Biochemist: The target is a MarR family transcriptional regulator from Fannyhessea vaginae, and the binder is a nanobody.

Target: MCLVHVVRYVFEWEFVMADQDERESLLDAWISLTTIINNDRLVSVLPYNEAVVCRILLQHVDEDITATELCKIMNMQKSQMNHTLAAMEHKKLIIRKRCTSDKRCIFIRLNEAEMDVYNRQHAQVMHIVENLIATLGEEQTKQVIKLLRVLADTADKELGNHKD

Starting nanobody: QVQLQESGGGLVQPGGSLRLSCAASGSLSSAFKGGWYRQTPGNQRELVATISTYGITKYADSLKGRFTISRENAENTVYLQMNSLKPEDTAIYYCKYSTLTYDNRVIDYWGQGTQVTVSS

Modelled complex:
Amino acid sequence: MCLVHVVRYVFEWEFVMADQDERESLLDAWISLTTIINNDRLVSVLPYNEAVVCRILLQHVDEDITATELCKIMNMQKSQMNHTLAAMEHKKLIIRKRCTSDKRCIFIRLNEAEMDVYNRQHAQVMHIVENLIATLGEEQTKQVIKLLRVLADTADKELGNHKD
Amino acid sequence: QVQLQESGGGLVQPGGSLRLSCAASGSLSSAFKGGWYRQTPGNQRELVATISTYGITKYADSLKGRFTISRENAENTVYLQMNSLKPEDTAIYYCKYSTLTYDNRVIDYWGQGTQVTVSS
């Protein structure tokens, strides 16, 4: 039995342990989910990025948040974030305010008077989420939440390691 | 009803280390922020550290560099790594989780507290 046959058998054994059907099945499930449930279909009142900025700012109402921090959280380029924030400022959804200790520092706040716009968008998304939960049931919903958190952390590390 | 389970407190010598953990169960799996506060007798609870679902951390200025907050998503658990402990770090440490109601009100949930004692 020659060395070529041994090497080929080892590679095939490793491939069997990481089943090719599982890899393709995971990819297809991912593509199917993101194709059906995509950002443009989830929102109708606010563009997706604006709704997400509102949610982040609401969750950090007692903290200073800069455009740079929003870029990091949302994995967005500065130009794309500046475009998003400019559109939100035009709609009066946010207020820019200079830091008292450093005039070069600008932080972003929600405009509390315009919360109704975000609340309408959020209610639409929650209706969809509630129907998904009803389909899954309580136990499977808990499992999905845990798995999605693990997948997001793993993907973040893997995509952060792949430099363009 | 929300339940928070704190662990990892105890007695340690100055310069030592402890790791506190806080696991949340039930509806708190959707909390947007977790954190640690501490309290000495006769004083109000003070911020130690917080971490959001997006990984934004905040620390009390006096604790810079010695304490690290982190989270483990699979178990919905928040950790506080405390290094270079000093006698003035002696306190009851409470974890807190924050949630939003549908109408955007913040509701805080507190643990029972775990004692940390730093003495020789």

What is the site like?

Structural biologist: It spans several helices and an acidic loop, target residues 61 to 65. Numbering is sequential along each chain, not an antibody scheme. All structures and binding outcomes here are computed, so experiments might disagree.

Biochemist: The first trial is I56D, in the binder's CDR2. What happens?

Structural biologist: Ile56 rests against target His60 and Ile73. The swap is predicted to bind worse. No reliable binding arrangement emerges, plausibly because aspartate removes nonpolar surface and puts negative charge near an acidic region.

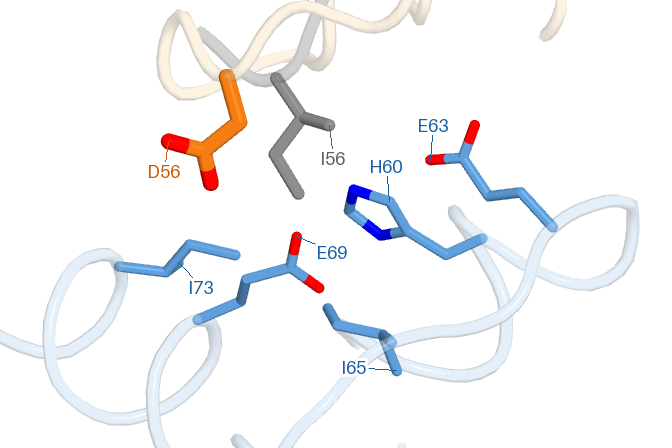
I56D near target His60, Glu69 and Ile73, with the old side chain gray, the new one orange and target residues blue. In every panel, a dashed line is a polar contact in that particular model; the discussion ignores those that don't recur across predictions.

Biochemist: What about F32L in CDR1 with L100A in CDR3?

Structural biologist: Binder Phe32 lies against target Gln59, and binder Leu100 against target Leu58. Predicted affinity falls. The complex is too uncertain to read; both side chains shrink, so either could leave a gap.

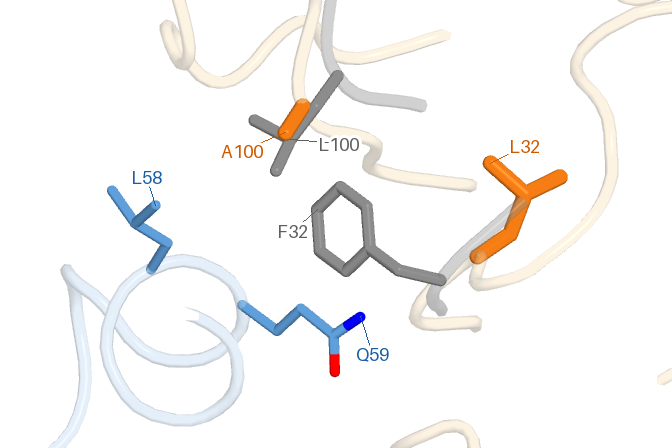
F32L and L100A with target Leu58 and Gln59.

Biochemist: And Y54M with N104H?

Structural biologist: Tyr54, in CDR2, touches target Ile56 and Ile73. Asn104, in CDR3, touches target Leu58 and hydrogen-bonds to Asn119. The modelled interaction is about unchanged. Histidine preserves both contacts, while methionine keeps only Ile56 and binder Tyr102 leaves target Met126. Neither swap is kept.

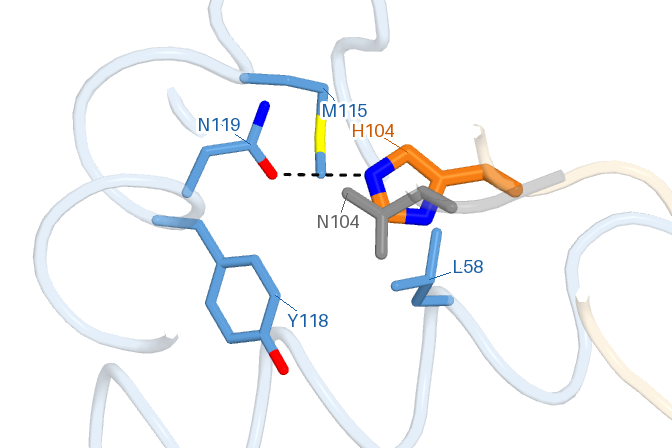
N104H with target Leu58 and Asn119.

Biochemist: How do F32H and I56L fare?

Structural biologist: The original side chains meet target Gln59, and His60 and Ile73, respectively. The pair is predicted to bind better and becomes the best design so far. His32 stays against Gln59 and hydrogen-bonds to its backbone, which phenylalanine's ring cannot do. Leu56 shifts to target Glu69, and binder Lys58 gains a salt bridge to that glutamate. The polar links may help, but the swaps share the credit.

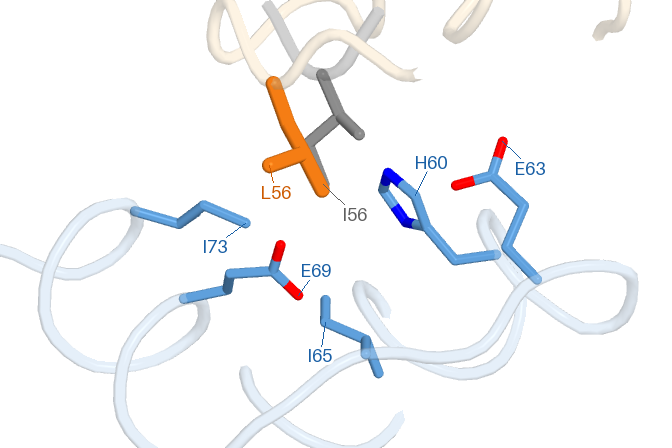
I56L with target His60, Glu69 and Ile73.

Biochemist: On that design, what do S29W and N104M do?

Structural biologist: Ser29, in CDR1, makes a backbone hydrogen bond with target Arg149; Asn104 meets target Leu58 and Asn119. Predicted affinity holds about level. Tryptophan keeps the backbone bond and reaches target Lys142, while methionine keeps Leu58 but loses Asn119. Binder Ser52 also gains a hydrogen bond to target His60. These changes may cancel, and the pair is dropped.

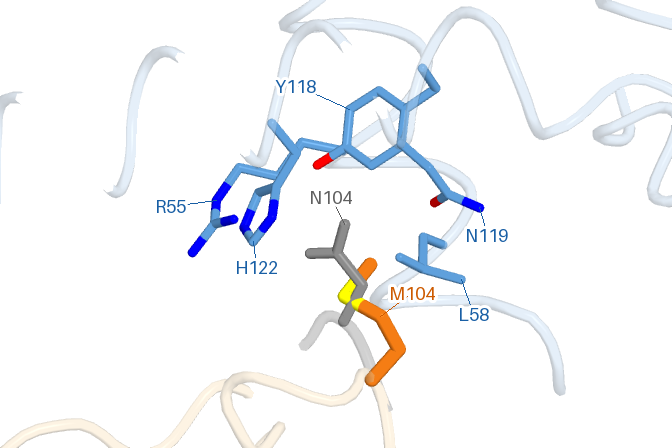
N104M with target Leu58 and Asn119.

Biochemist: And S29Q with S52L?

Structural biologist: Ser29 has its backbone bond with target Arg149, and Ser52, in CDR2, touches target His60. There is no clear predicted change. The new residues make the same contacts, so their extra length seems to add little, and both serines stay.

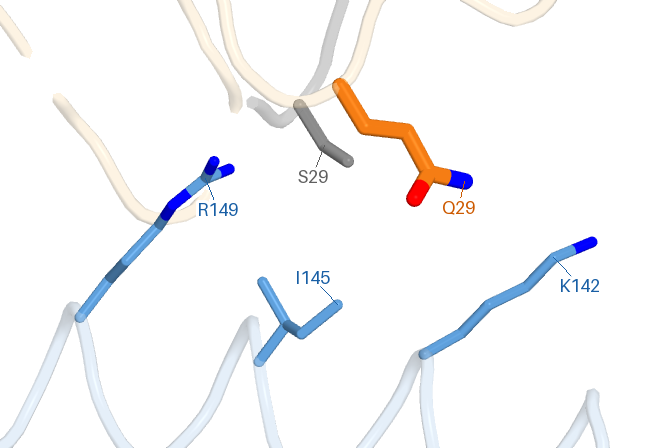
S29Q with target Lys142, Ile145 and Arg149.

Biochemist: What follows from L56W with N104T?

Structural biologist: Binder Leu56 leans on target Glu69, and Asn104 on target Leu58 and Asn119. This is computed to be unfavorable. The model finds no dependable placement. Tryptophan may be too bulky or threonine too short, but I cannot separate them.

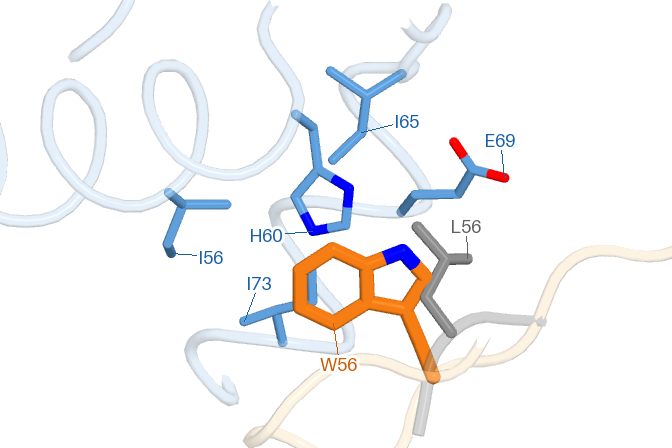
L56W with target His60, Ile65, Glu69 and Ile73.

Biochemist: What about N104D alone?

Structural biologist: Asn104's amide hydrogen-bonds to target Asn119, next to Leu58. The result is a predicted loss. No trustworthy contacts can be read, but aspartate is nearly the same shape, which points to its charge or its inability to donate a hydrogen bond.

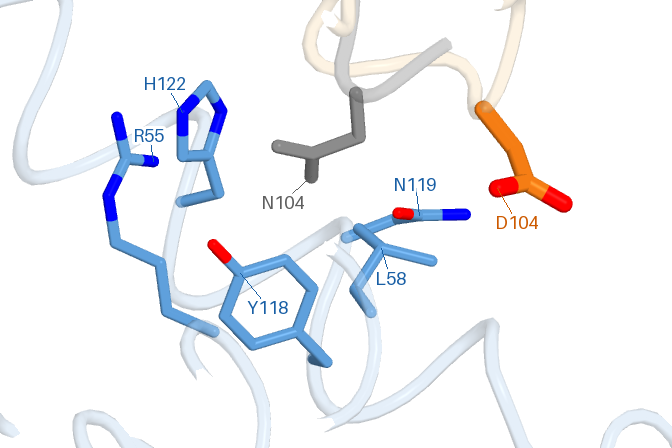
N104D with target Leu58, Tyr118 and Asn119.

Biochemist: How about S29Y with H32Y?

Structural biologist: Ser29 bonds through the backbone with target Arg149, and His32 touches target Gln59 and bonds to its backbone. Predicted binding stays much the same. Tyr29 adds contact with target Lys142 and Ile145, while Tyr32 touches Gln59 without the hydrogen bond. That may be an even trade, and neither is adopted.

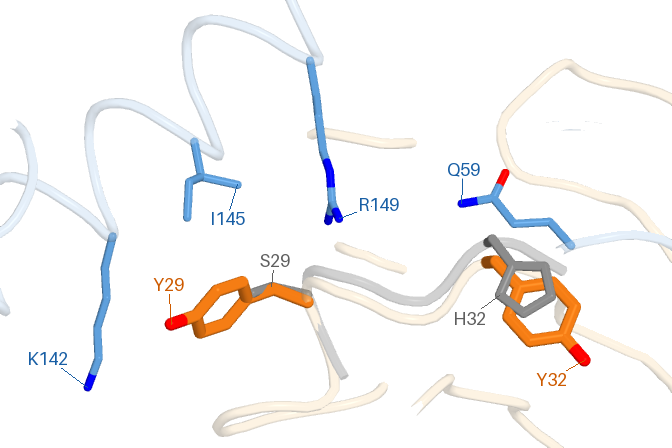
S29Y and H32Y with target Gln59, Lys142, Ile145 and Arg149.

Biochemist: And S29R with Y54R?

Structural biologist: Ser29 has the Arg149 bond. Tyr54 covers target Ile56 and Ile73 and, in this design, hydrogen-bonds to Gln59. Predicted affinity falls sharply. No credible complex forms in the model. Each arginine might meet repulsion, from target Lys142 and Arg149 at one position and Arg55 at the other.

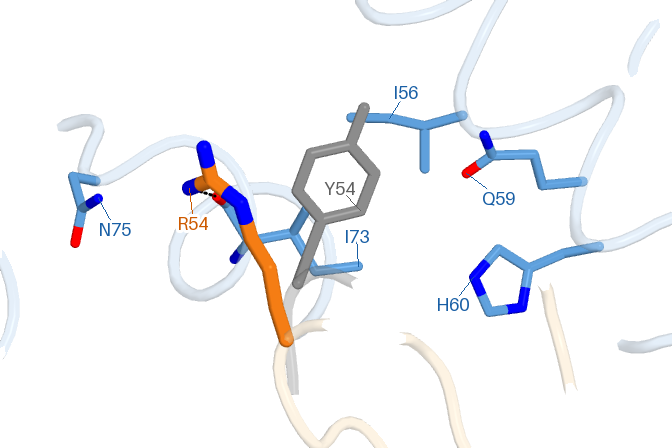
Y54R with target Ile56, Gln59, His60 and Ile73.

Biochemist: What do S29L and T53I give?

Structural biologist: Ser29 offers its backbone bond with target Arg149, and Thr53, in CDR2, has no lasting target contact. The modelled interaction gets stronger, making this the best design so far. Leu29 keeps the bond and lies along target Lys142, while Ile53 makes no stable contact. Tryptophan and tyrosine also reached Lys142 without a net gain, so that contact is an incomplete explanation; Ile53 might act indirectly.

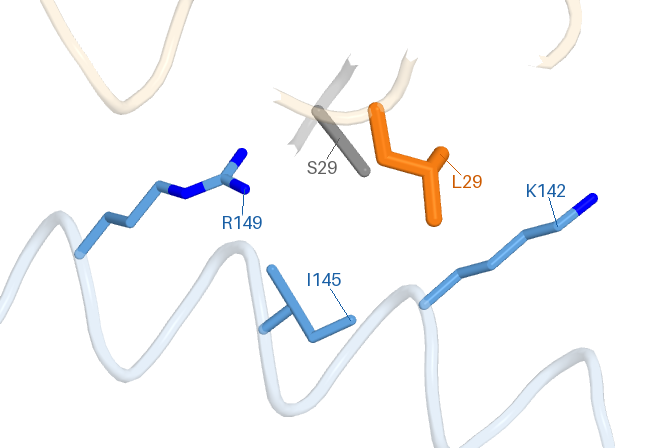
S29L with target Lys142, Ile145 and Arg149.

Biochemist: What does N104D do in this background?

Structural biologist: Asn104 still meets target Leu58 and Asn119. The swap is again predicted to bind worse. Aspartate touches Leu58 but loses Asn119, although binder Asn73 gains a backbone bond with target Asp153. Methionine lost the Asn119 bond in a pair with no net cost, so charge beside the nonpolar leucine is the likelier problem.

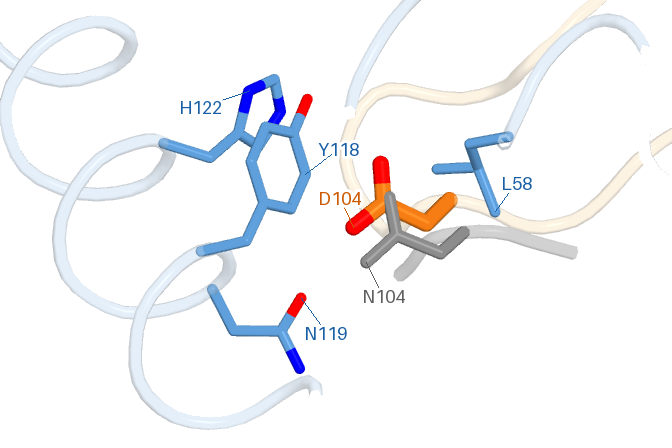
N104D with target Leu58, Asn119 and His122.

Biochemist: And L29S with H32F?

Structural biologist: Leu29 touches target Lys142, and His32 bonds to the backbone of target Gln59. Restoring the starting residues is computed to be unfavorable. Both contacts vanish, though the Arg149 bond and the side-chain contact with Gln59 remain, and binder Leu56 picks up target His60. Either loss could matter.

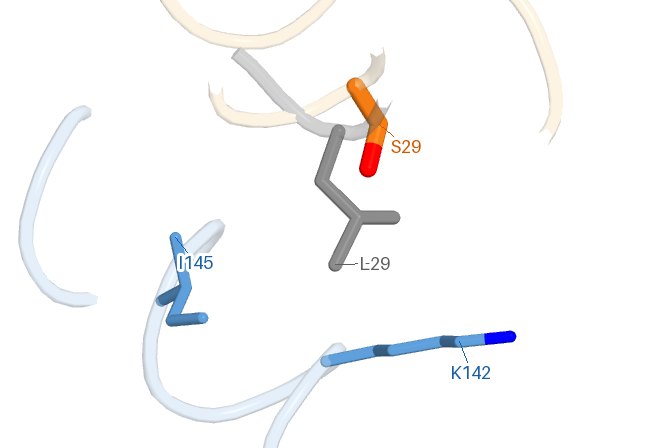
L29S with target Lys142 and Ile145.

Biochemist: What about Y54R by itself?

Structural biologist: Tyr54 now nestles among target Ile56, Gln59, His60 and Ile73, hydrogen-bonding to Gln59. The modelled interaction gets weaker. Arginine keeps the isoleucines and the hydrogen bond, but loses the snug fit against Gln59 and His60 and comes close to target Arg55. Repulsion probably contributes, since uncharged methionine was tolerated in an earlier pair.

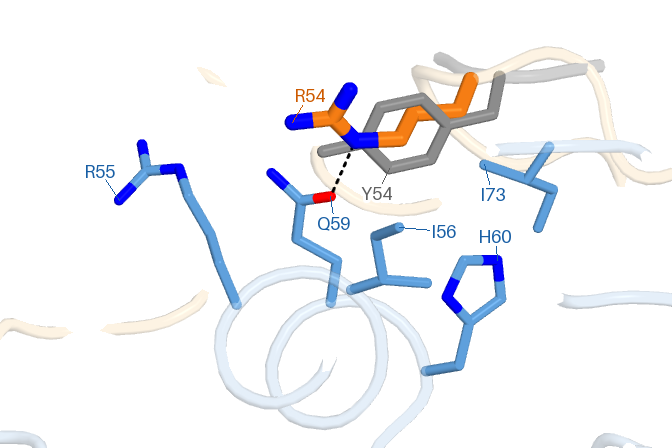
Y54R with target Arg55, Ile56, Gln59, His60 and Ile73.

Biochemist: How does K58R, in CDR2, fare?

Structural biologist: Binder Lys58 touches target Glu63, bonds to the Asp64 backbone and forms a salt bridge with Glu69. Predicted affinity rises, and this becomes the best design so far. Arginine keeps all that and adds a salt bridge to Glu63. Its broad guanidinium group seems able to serve both glutamates at once.

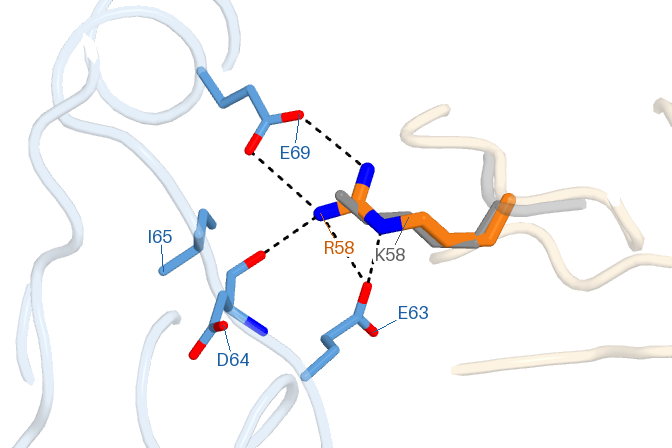
K58R with target Glu63, Asp64 and Glu69.

Biochemist: Then S30T with R58Y?

Structural biologist: Ser30, in CDR1, only grazes target Arg149, while Arg58 engages target Glu63, Asp64 and Glu69. This is a large predicted loss. Thr30 gains a hydrogen bond to Arg149, but Tyr58 merely brushes Glu63, and binder Tyr54 loses its close fit against target Gln59. The missing salt bridges are the likeliest cause.

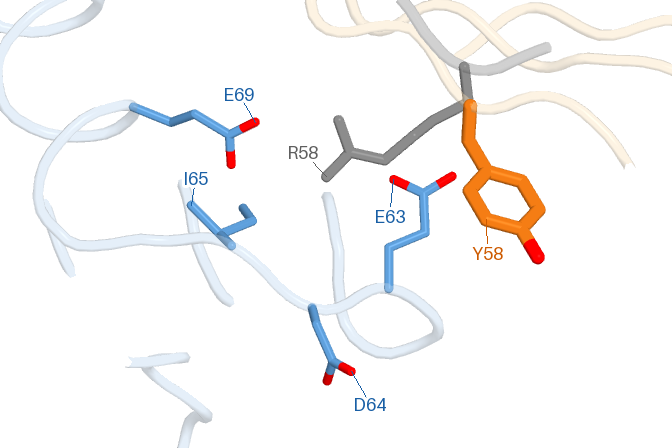
R58Y with target Glu63, Asp64 and Glu69.

Biochemist: And R58T with N104Y?

Structural biologist: Arg58 holds that acidic cluster, and Asn104 meets target Leu58 and Asn119. The pair is predicted to bind far worse. Tyr104 keeps those contacts and adds target Met115. Binder Leu56 gains target Ile73, and binder Tyr102 loses target Met126. Thr58 hardly reaches Glu63, so once more I suspect the lost positive charge.

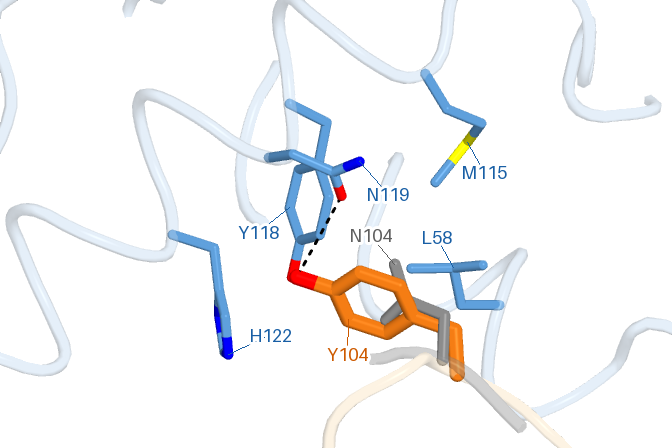
N104Y with target Leu58, Met115 and Asn119.

Biochemist: What about S30G with T99I?

Structural biologist: Ser30 just skims target Arg149, and Thr99, in CDR3, has no consistent target contact. The result is a predicted gain, and both are kept. Neither new residue adds a direct contact. Elsewhere, binder Arg71 gains a salt bridge to target Asp153, while binder Ser52 loses a hydrogen bond to target His60 and binder Ala74 leaves target Val150. The loops may settle differently, but the contacts do not clearly explain it.

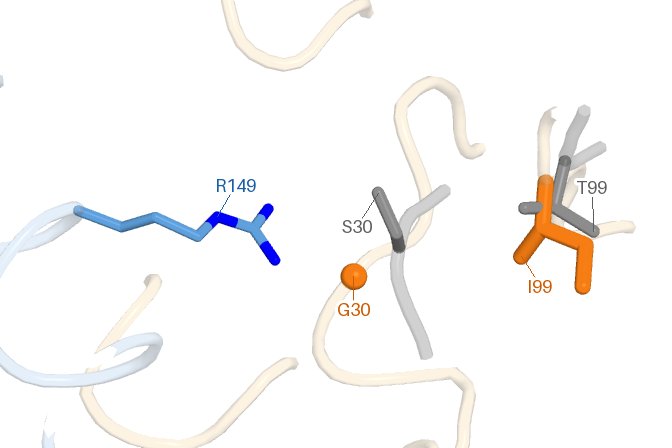
S30G and T99I with target Arg149.

Biochemist: Which design is best overall?

Structural biologist: That one, carrying S29L, S30G, F32H, T53I, I56L, K58R and T99I. It is predicted to bind far better than the start, with moderate confidence in the modelled interface.

Final nanobody: QVQLQESGGGLVQPGGSLRLSCAASGSLLGAHKGGWYRQTPGNQRELVATISIYGLTRYADSLKGRFTISRENAENTVYLQMNSLKPEDTAIYYCKYSILTYDNRVIDYWGQGTQVTVSS

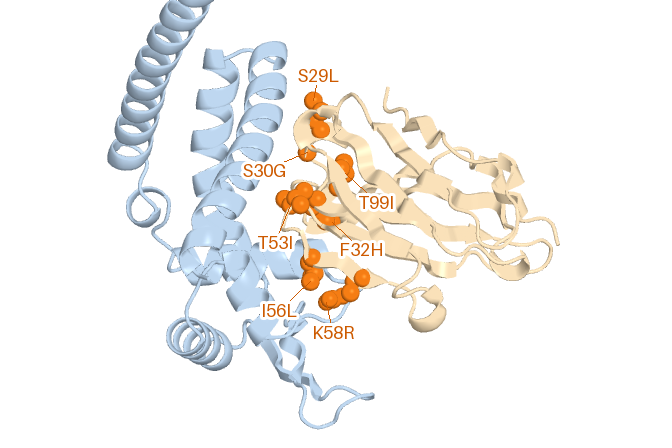
The final complex, with the target pale blue, the binder pale orange and side chains that differ from the start as orange spheres.

Biochemist: So what does this target want from a binder?

Structural biologist: The predictions favor positive charge facing its acidic loop and Glu69. Arginine at binder position 58 has the clearest support, bridging target Glu63 and Glu69, while binder Lys33 pairs with target Asp62 and Glu63.

Beside that, they favor uncharged, close-fitting side chains: binder Tyr54 against target Ile56, Gln59, His60 and Ile73, binder Leu56 against target Ile65 and Glu69, and binder His32 bonding to the target's Gln59 backbone. In CDR3, Leu100 and Asn104 cover target Leu58, Asn104 bonds to Asn119, and Tyr102 meets target His122 and Met126. At the edge, binder Leu29 keeps a backbone bond with target Arg149, and framework Arg71 pairs with target Asp153. The residues adopted at binder positions 29, 30, 32, 53, 56 and 99 are supported only in pairs.

The predictions argue against aspartate at binder positions 56 and 104, arginine at 54 and, on evidence from paired swaps, giving up the positive charge at 58.